Scientist: This site on the hydrogenase maturation factor HypA from Ignicoccus hospitalis mixes hydrophobic side chains with many glutamates. How can a nanobody cover the greasy parts without burying unpartnered charges?

The target is: MHEASYALTIVDTVMEALKKEGLENVKVTKVIIKIGELSLVDPVALRNAFEAYSLGSPLEGAELEIEVVPSKFVCKRCGHEWTFKDVYPELKANIPVIHLYPHLVKDLLKCPKCNSSEVEIVQGTEFVIEGFEYQESNE

The starting nanobody is: EVQLVESGGGVVQPGGSLRLSCVASRIGRNLLSMAWYRQTPGNQRDWLATITLRGSTNYADSVKGRFTVSRDNAKNTVYLQMNSLRPEDTALYYCRDEIFDYWGQGTLVTVSS

Predicted structure:
């Protein structure tokens, strides 16, 4: 499961950071990530996997804050730039929805201006663990 | 979105002092182990100093005794105090998150006679 692999990486990375910084007796309250919308990650599935992998660790019960980076494309042939929302403006939402429409991704790989398939993905493939918040366990 | 923002650069005479600051732009994110680097045109970034979350410090030989790294965790800020500045200290100065590998955009220091 794609979400499970991301979740494991997040937990392992934060656990390694805690060890390196000498934060053995803390409660992690939030983990912050940046992920590209073209990952097609279902945020609910990712949060569920993160919760499962966090059990029994300093991360147990932590919020996973997911910042989704919108996709952006450029045509190598004519230089036109577009986003998912440029092509599908009717699918505007306050939350990321591209994972519900994976069949539409192929249309993003064709220039809406000149119909060329010579397309570069400029953003939307990121996966970055930005940091975490914690509390001291024993005041 | 998390950004590191350096400030405090400027123009100073040789022998002068400057204090650089580095802050995370996002409220609530803790700074962990941090470092300072500098870069001149056409060269790689040179490591200058590191400070851990607990305040342990380490310095490059080229700046030891002249530069001091410090932090104020209540303000989520790391500082570089630069004393006895020389023309060869002219560079773009960056802070870096040593844990999650972020860089700021840098702040320019010019030491001119």
């Amino acid at each position: 499961m794609h979400e499970a692999s991301y979740a494991l990486t997040i937990v392992d990375t934060v656990m390694e950071a805690l060890k390196k910084e000498g934060l053995e007796n803390v409660k992690v309250t939030k983990v912050i990530i940046k992920i590209g919308e073209l990952s097609l990650v279902d945020p609910v599935a990712l949060r569920n996997a993160f919760e499962a992998y966090s059990l029994g660790s300093p991360l147990e019960g932590a919020e996973l804050e997911i910042e989704v980076v919108p996709s952006k494309f450029v045509c190598k042939r004519c230089g036109h730039e577009w986003t998912f929302k440029d092509v599908y403006p009717e699918l505007k939402a306050n939350i990321p929805v591209i994972h519900l429409y994976p069949h539409l991704v192929k249309d993003l790989l064709k220039c809406p201006k000149c119909n060329s398939s010579e397309v570069e993905i400029v953003q939307g493939t990121e996966f970055v663990i930005e940091g975490f918040e914690y509390q001291e366990s024993n005041e | 979105e998390v950004q590191l923002v350096e400030s405090g650069g400027g123009v100073v005479q040789p022998g002068g002092s400057l204090r650089l600051s580095c802050v995370a732009s996002r409220i609530g994110r803790n700074l962990l182990s941090m470092a300072w680097y500098r870069q001149t045109p056409g060269n790689q970034r040179d490591w200058l100093a590191t400070i851990t979350l607990r305040g342990s410090t380490n310095y490059a030989d080229s700046v030891k005794g002249r530069f001091t790294v410090s932090r104020d965790n209540a303000k989520n800020t790391v500082y570089l105090q630069m004393n006895s500045l020389r023309p060869e200290d002219t560079a773009l100065y960056y802070c870096r998150d040593e844990i999650f590998d972020y860089w700021g955009q840098g702040t320019l220091v010019t030491v001119s006679s």

Colleague: The structures and binding changes here are all computed, and none is confirmed by measurement. Numbering runs sequentially along each chain, not by an antibody scheme.

Scientist: Would you expect the nanobody mutations R26L, N30R, L32V and E98T to loosen its hold?

Colleague: The start has no reliable pose, so its contacts are unknown. But yes, the predicted hold loosens, with no dependable structure to say why.

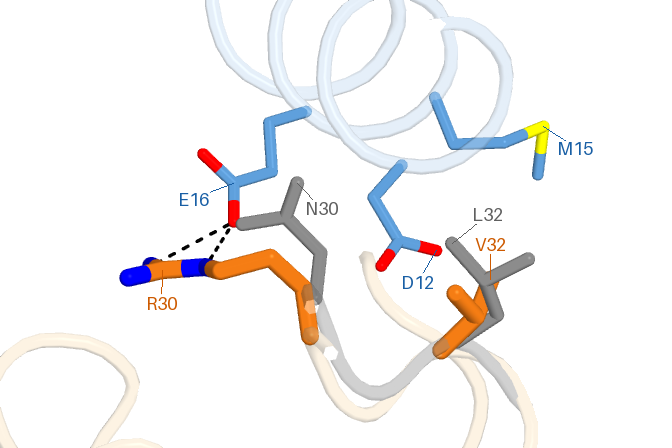
N30R and L32V near target Asp12, Met15 and Glu16, with the old binder overlaid on the new pose, old side chains gray, new ones orange and target residues blue. In every panel, a dashed line is a polar contact in that particular model; the description keeps to bonds found in a majority of the models.

Scientist: Do G28S, L53S, R54G and I99F do anything to binding?

Colleague: Yes, they weaken it in the model, and the pose remains uncertain.

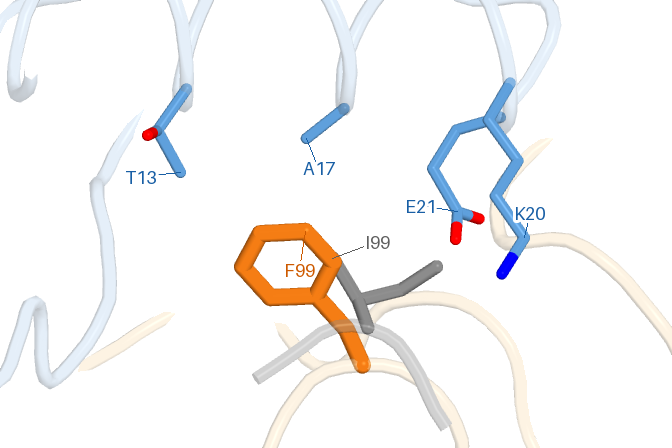
I99F near target Thr13, Ala17, Lys20 and Glu21.

Scientist: Are R29A, S33G and E98Q likely to strengthen binding?

Colleague: No, they are predicted to weaken it, again without trustworthy contacts.

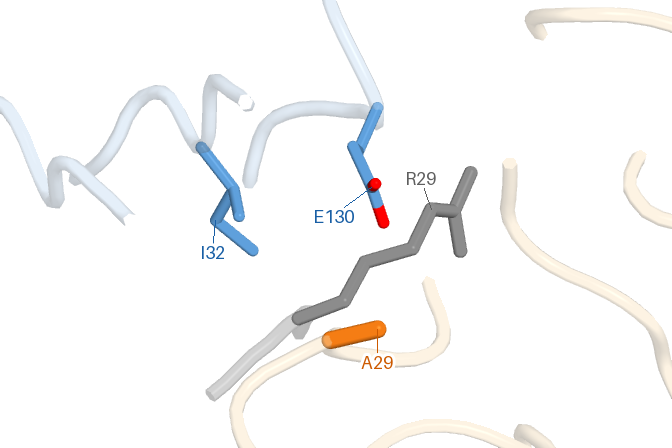
R29A near target Ile32 and Glu130, overlaid in the new pose.

Scientist: With R26H, R29Q, S33G and F100V, does it bind less or more avidly?

Colleague: Less avidly, by prediction, and its placement is still unresolved.

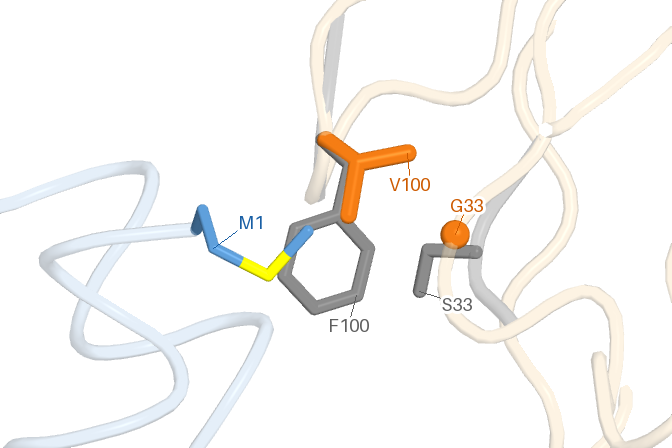
F100V and S33G with target Met1, overlaid in the new pose.

Scientist: Would R26F, L53D and E98D loosen the hold?

Colleague: Yes, the computed hold loosens, with no clear pose to interpret. The start remains the baseline.

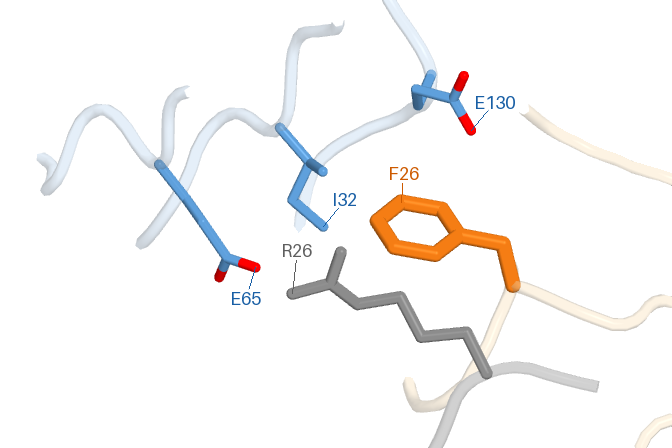
R26F near target Ile32, Glu65 and Glu130.

Scientist: Do N30Y, I99V and Y102R change binding at all?

Colleague: Yes, predicted binding strengthens, and this becomes the baseline. A credible pose appears: Tyr30 in CDR1 rests on target Ile32, Phe132 and Glu133. In CDR3, Val99 meets target Ala17 and Glu21, while Arg102 forms a salt bridge with target Glu130. An aromatic surface and a complementary charge plausibly anchor the loops, though this step isolates neither.

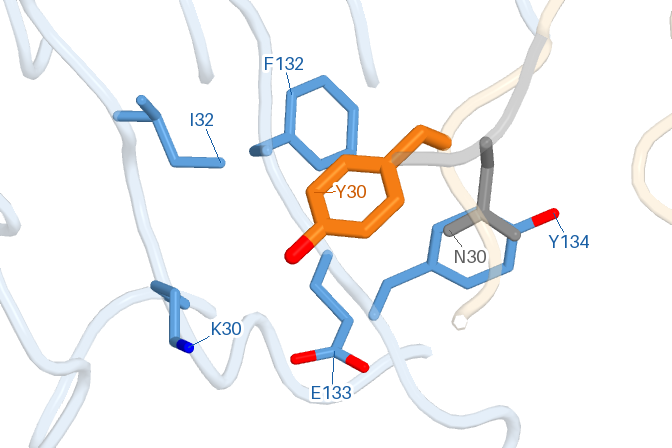
N30Y near target Ile32, Phe132 and Glu133.

Scientist: Are R26G, I27F, L32M and L53F likely to strengthen binding?

Colleague: Binder Arg26 pairs with target Glu65 and lies on Ile32, near the like-charged Lys30. Binder Ile27 grazes target Glu133, Leu32 covers target Glu21, Phe132 and Tyr134, and Leu53 touches target Leu23. No, predicted binding is far weaker, and the pose becomes unreliable. Losing the salt bridge or crowding in two rings could be responsible.

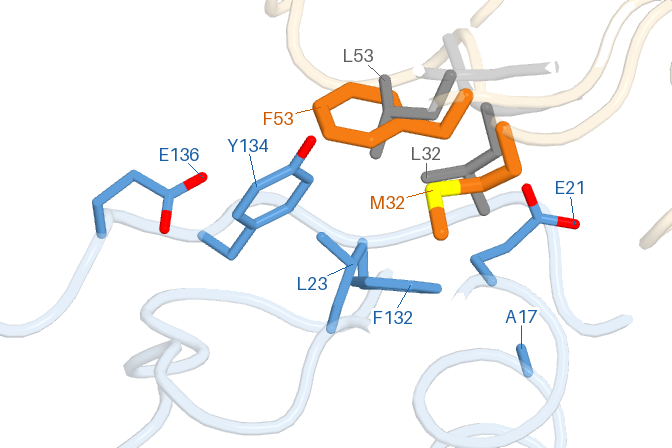
L32M and L53F near target Glu21, Leu23, Phe132 and Tyr134.

Scientist: With just I27H and L32M, at those same contacts, is binding less or more avid than the baseline's?

Colleague: Far more avid in the prediction, so both carry forward. Binder His27 still only brushes target Glu133, while Met32 keeps leucine's partners and adds target Leu23. Binder Arg26 gains a salt bridge to target Glu133, and Arg29 a backbone-to-backbone hydrogen bond with target Tyr134, although Tyr30 leaves target Phe132 and Glu133. The gain may reflect CDR1 settling differently as a whole.

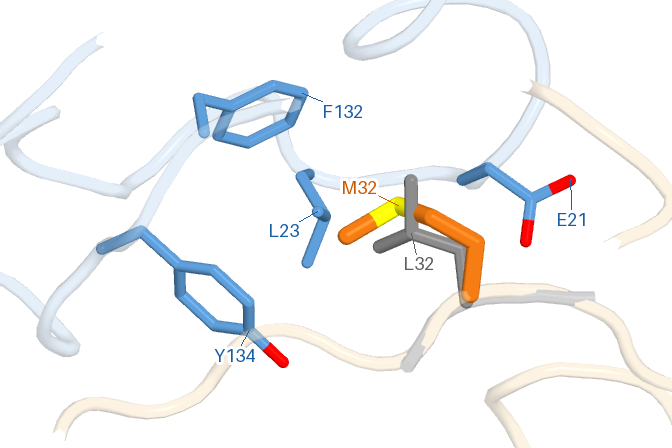
L32M near target Glu21, Leu23, Phe132 and Tyr134.

Scientist: Would you expect M32K, S33H, F100V and R102Y to loosen the hold?

Colleague: Next to binder Met32, Ser33 hydrogen-bonds to target Glu21. Binder Phe100 lies along the target strand from Ile129 to Phe132, and Arg102 pairs with target Glu130. Yes, the modelled hold loosens greatly, leaving no convincing pose. Charging a largely hydrophobic contact, removing a ring and breaking a salt bridge could each hurt.

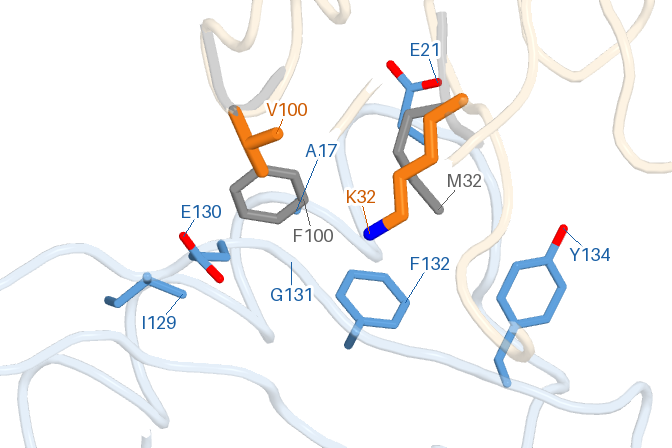
F100V and M32K near target Glu21, Ile129 and Phe132, overlaid in the earlier pose.

Scientist: Do S33T, R54Y and F100L do anything?

Colleague: Binder Ser33 and Phe100 sit as just described, and Arg54 in CDR2 hydrogen-bonds to the backbone of target Gly22. Yes, computed binding weakens sharply, and the pose is uncertain. Leucine may cover the strand less well than a flat ring, but the mutations can't be separated.

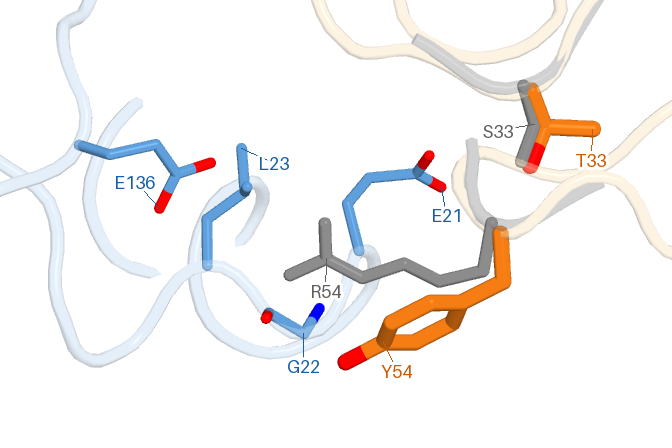
R54Y and S33T near target Glu21, Gly22 and Leu23, overlaid in the earlier pose.

Scientist: Are G28F, R29A and S33R likely to strengthen binding?

Colleague: Binder Gly28 skims target Glu133, Arg29 lies against target Tyr134 with their backbones bonded, and Ser33 holds target Glu21. No, binding is expected to be much weaker, with no settled pose. Bulky replacements for glycine and serine may disturb the loop, even when one brings a complementary charge.

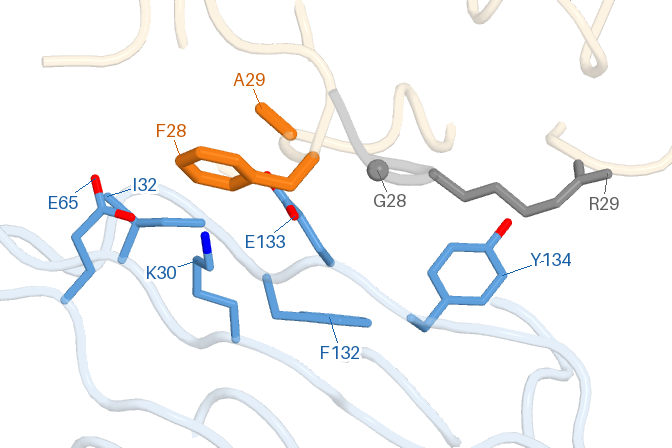
R29A and G28F near target Glu133 and Tyr134, overlaid in the earlier pose.

Scientist: Does the variant with R54I, V99T, F100Y and R102Q bind less or more avidly?

Colleague: In the baseline, those residues touch target Gly22, Glu21, the strand and Glu130, respectively. It is predicted to bind far less avidly, and in a different pose. Binder Ile54 moves to target Glu16, Ala17 and Lys20, Thr99 to target Ile32 and Glu130, and Tyr100 to target Glu133, while Gln102 finds no steady partner. Removing two arginines probably suits this acidic surface poorly.

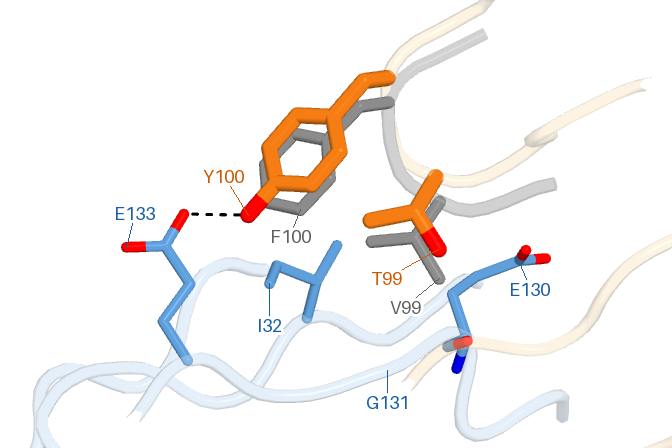
F100Y and V99T near target Ile32, Glu130 and Glu133, overlaid in the new pose.

Scientist: Would M32L, S33T, L53A and F100W loosen the hold?

Colleague: Binder Met32 and Leu53 both touch target Leu23, Ser33 bonds to target Glu21, and Phe100 covers the strand. No, the predicted hold tightens, giving a new baseline. Binder Trp100 keeps the strand and reaches target Thr13 and Ala17 in the helix. Binder Thr33 retains its bonds to target Glu21, where Ala53 adds packing and a backbone hydrogen bond and Val99 loses contact. Binder Leu32 keeps only target Glu21 and Phe132.

The larger ring may help by spanning helix and strand, though credit belongs to the set. S33T also appeared in a losing step, so one combination says little about an individual mutation.

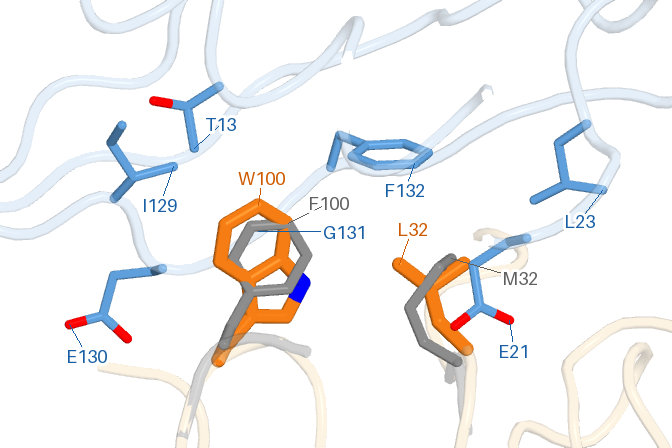
F100W and M32L near target Thr13, Glu21, Ile129 and Phe132.

Scientist: Do R26Q and Y30N affect binding?

Colleague: Binder Arg26 forms salt bridges with target Glu65 and Glu133, while Tyr30 rests on target Glu130 and Gly131, bonding to the former's backbone. Yes, modelled binding weakens greatly. Binder Gln26 has no lasting contact. Binder Asn30 bonds to the backbones of target Phe132 and Tyr134, but Arg29 loses target Tyr134. The new hydrogen bonds apparently don't repay the lost charge pairs and packing.

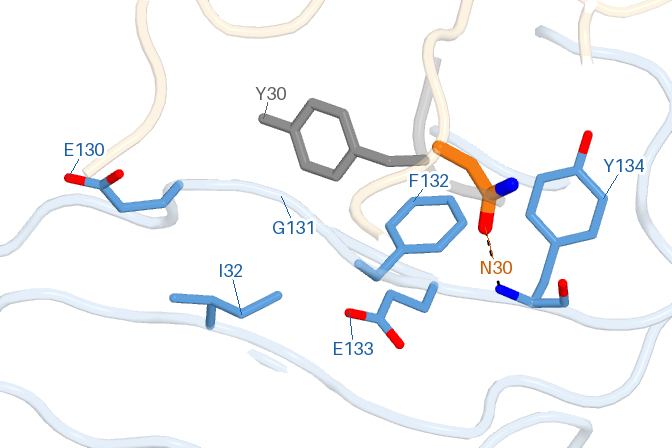
Y30N near target Glu130, Gly131, Phe132 and Tyr134.

Scientist: Are Y30G and R54H likely to strengthen it?

Colleague: Binder Tyr30 sits on the strand, and Arg54 now reaches target Leu23 and pairs with Glu136, besides bonding to Gly22. No, predicted binding falls steeply. Binder Gly30 hardly meets the target, and His54 keeps only target Gly22. Binder Arg29 picks up target Glu136, seemingly too little to offset the missing ring and shorter reach.

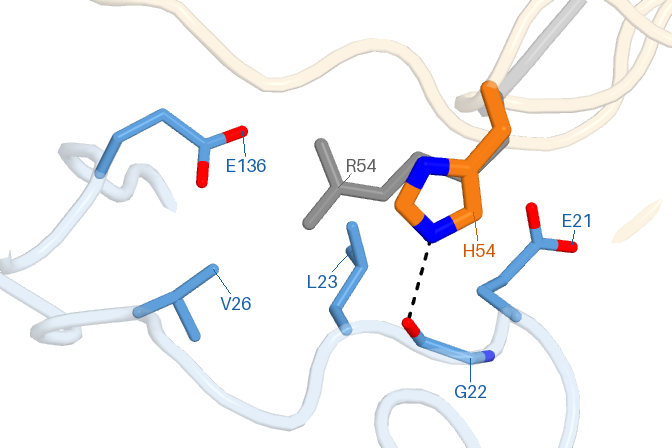
R54H near target Gly22, Leu23 and Glu136.

Scientist: With R29L, R54G and R102Y, is binding less or more avid?

Colleague: Those arginines pair with target Glu139, Glu136 and Glu130, respectively. Computed binding is far less avid, and no reliable pose remains. Lost charge complementarity is the likely cause.

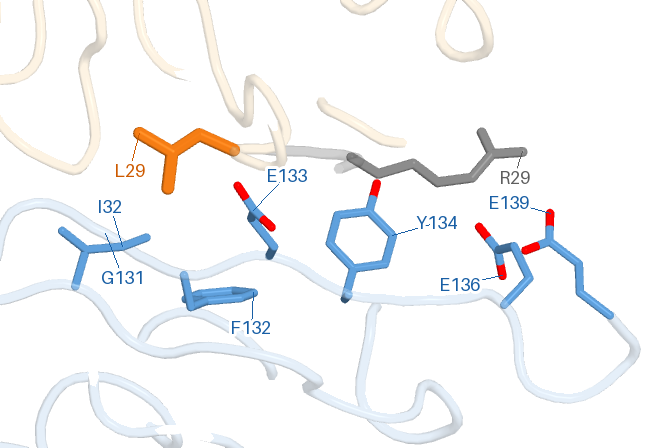
R29L near target Tyr134, Glu136 and Glu139, overlaid in the earlier pose.

Scientist: Which design comes out best?

Colleague: The one carrying I27H, N30Y, S33T, L53A, I99V, F100W and Y102R, which is predicted to bind far better than the start.

Its sequence is: EVQLVESGGGVVQPGGSLRLSCVASRHGRYLLTMAWYRQTPGNQRDWLATITARGSTNYADSVKGRFTVSRDNAKNTVYLQMNSLRPEDTALYYCRDEVWDRWGQGTLVTVSS

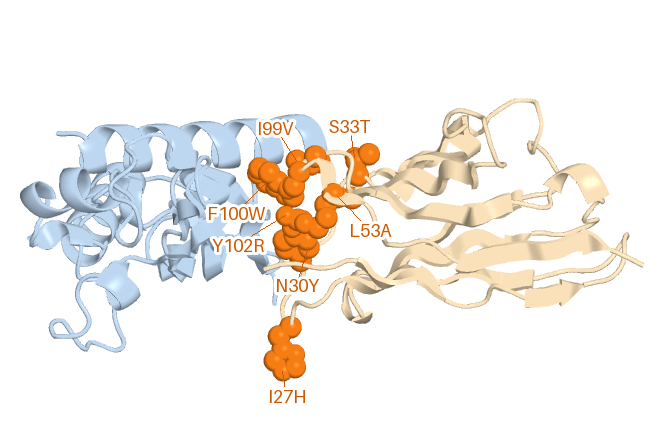
The final complex, with the target pale blue, the binder pale orange and side chains that differ from the start as orange spheres.

Scientist: So what does this target want from a binder?

Colleague: The predictions favor aromatic packing surrounded by positive charge, though every step changes several residues at once. On the binder, that means tryptophan at 100 spanning the target's helix and strand, tyrosine at 30 on the strand, and leucine or methionine at 32 against target Phe132. Serine or threonine at binder position 33 bonds to target Glu21, helped by the backbone of a small residue at 53. Binder arginines at 26, 29, 54 and 102 meet the surrounding glutamates.

The predictions disfavor combinations that remove those arginines, shrink the rings at binder positions 30 or 100, or put charge at 32 or bulk at 33.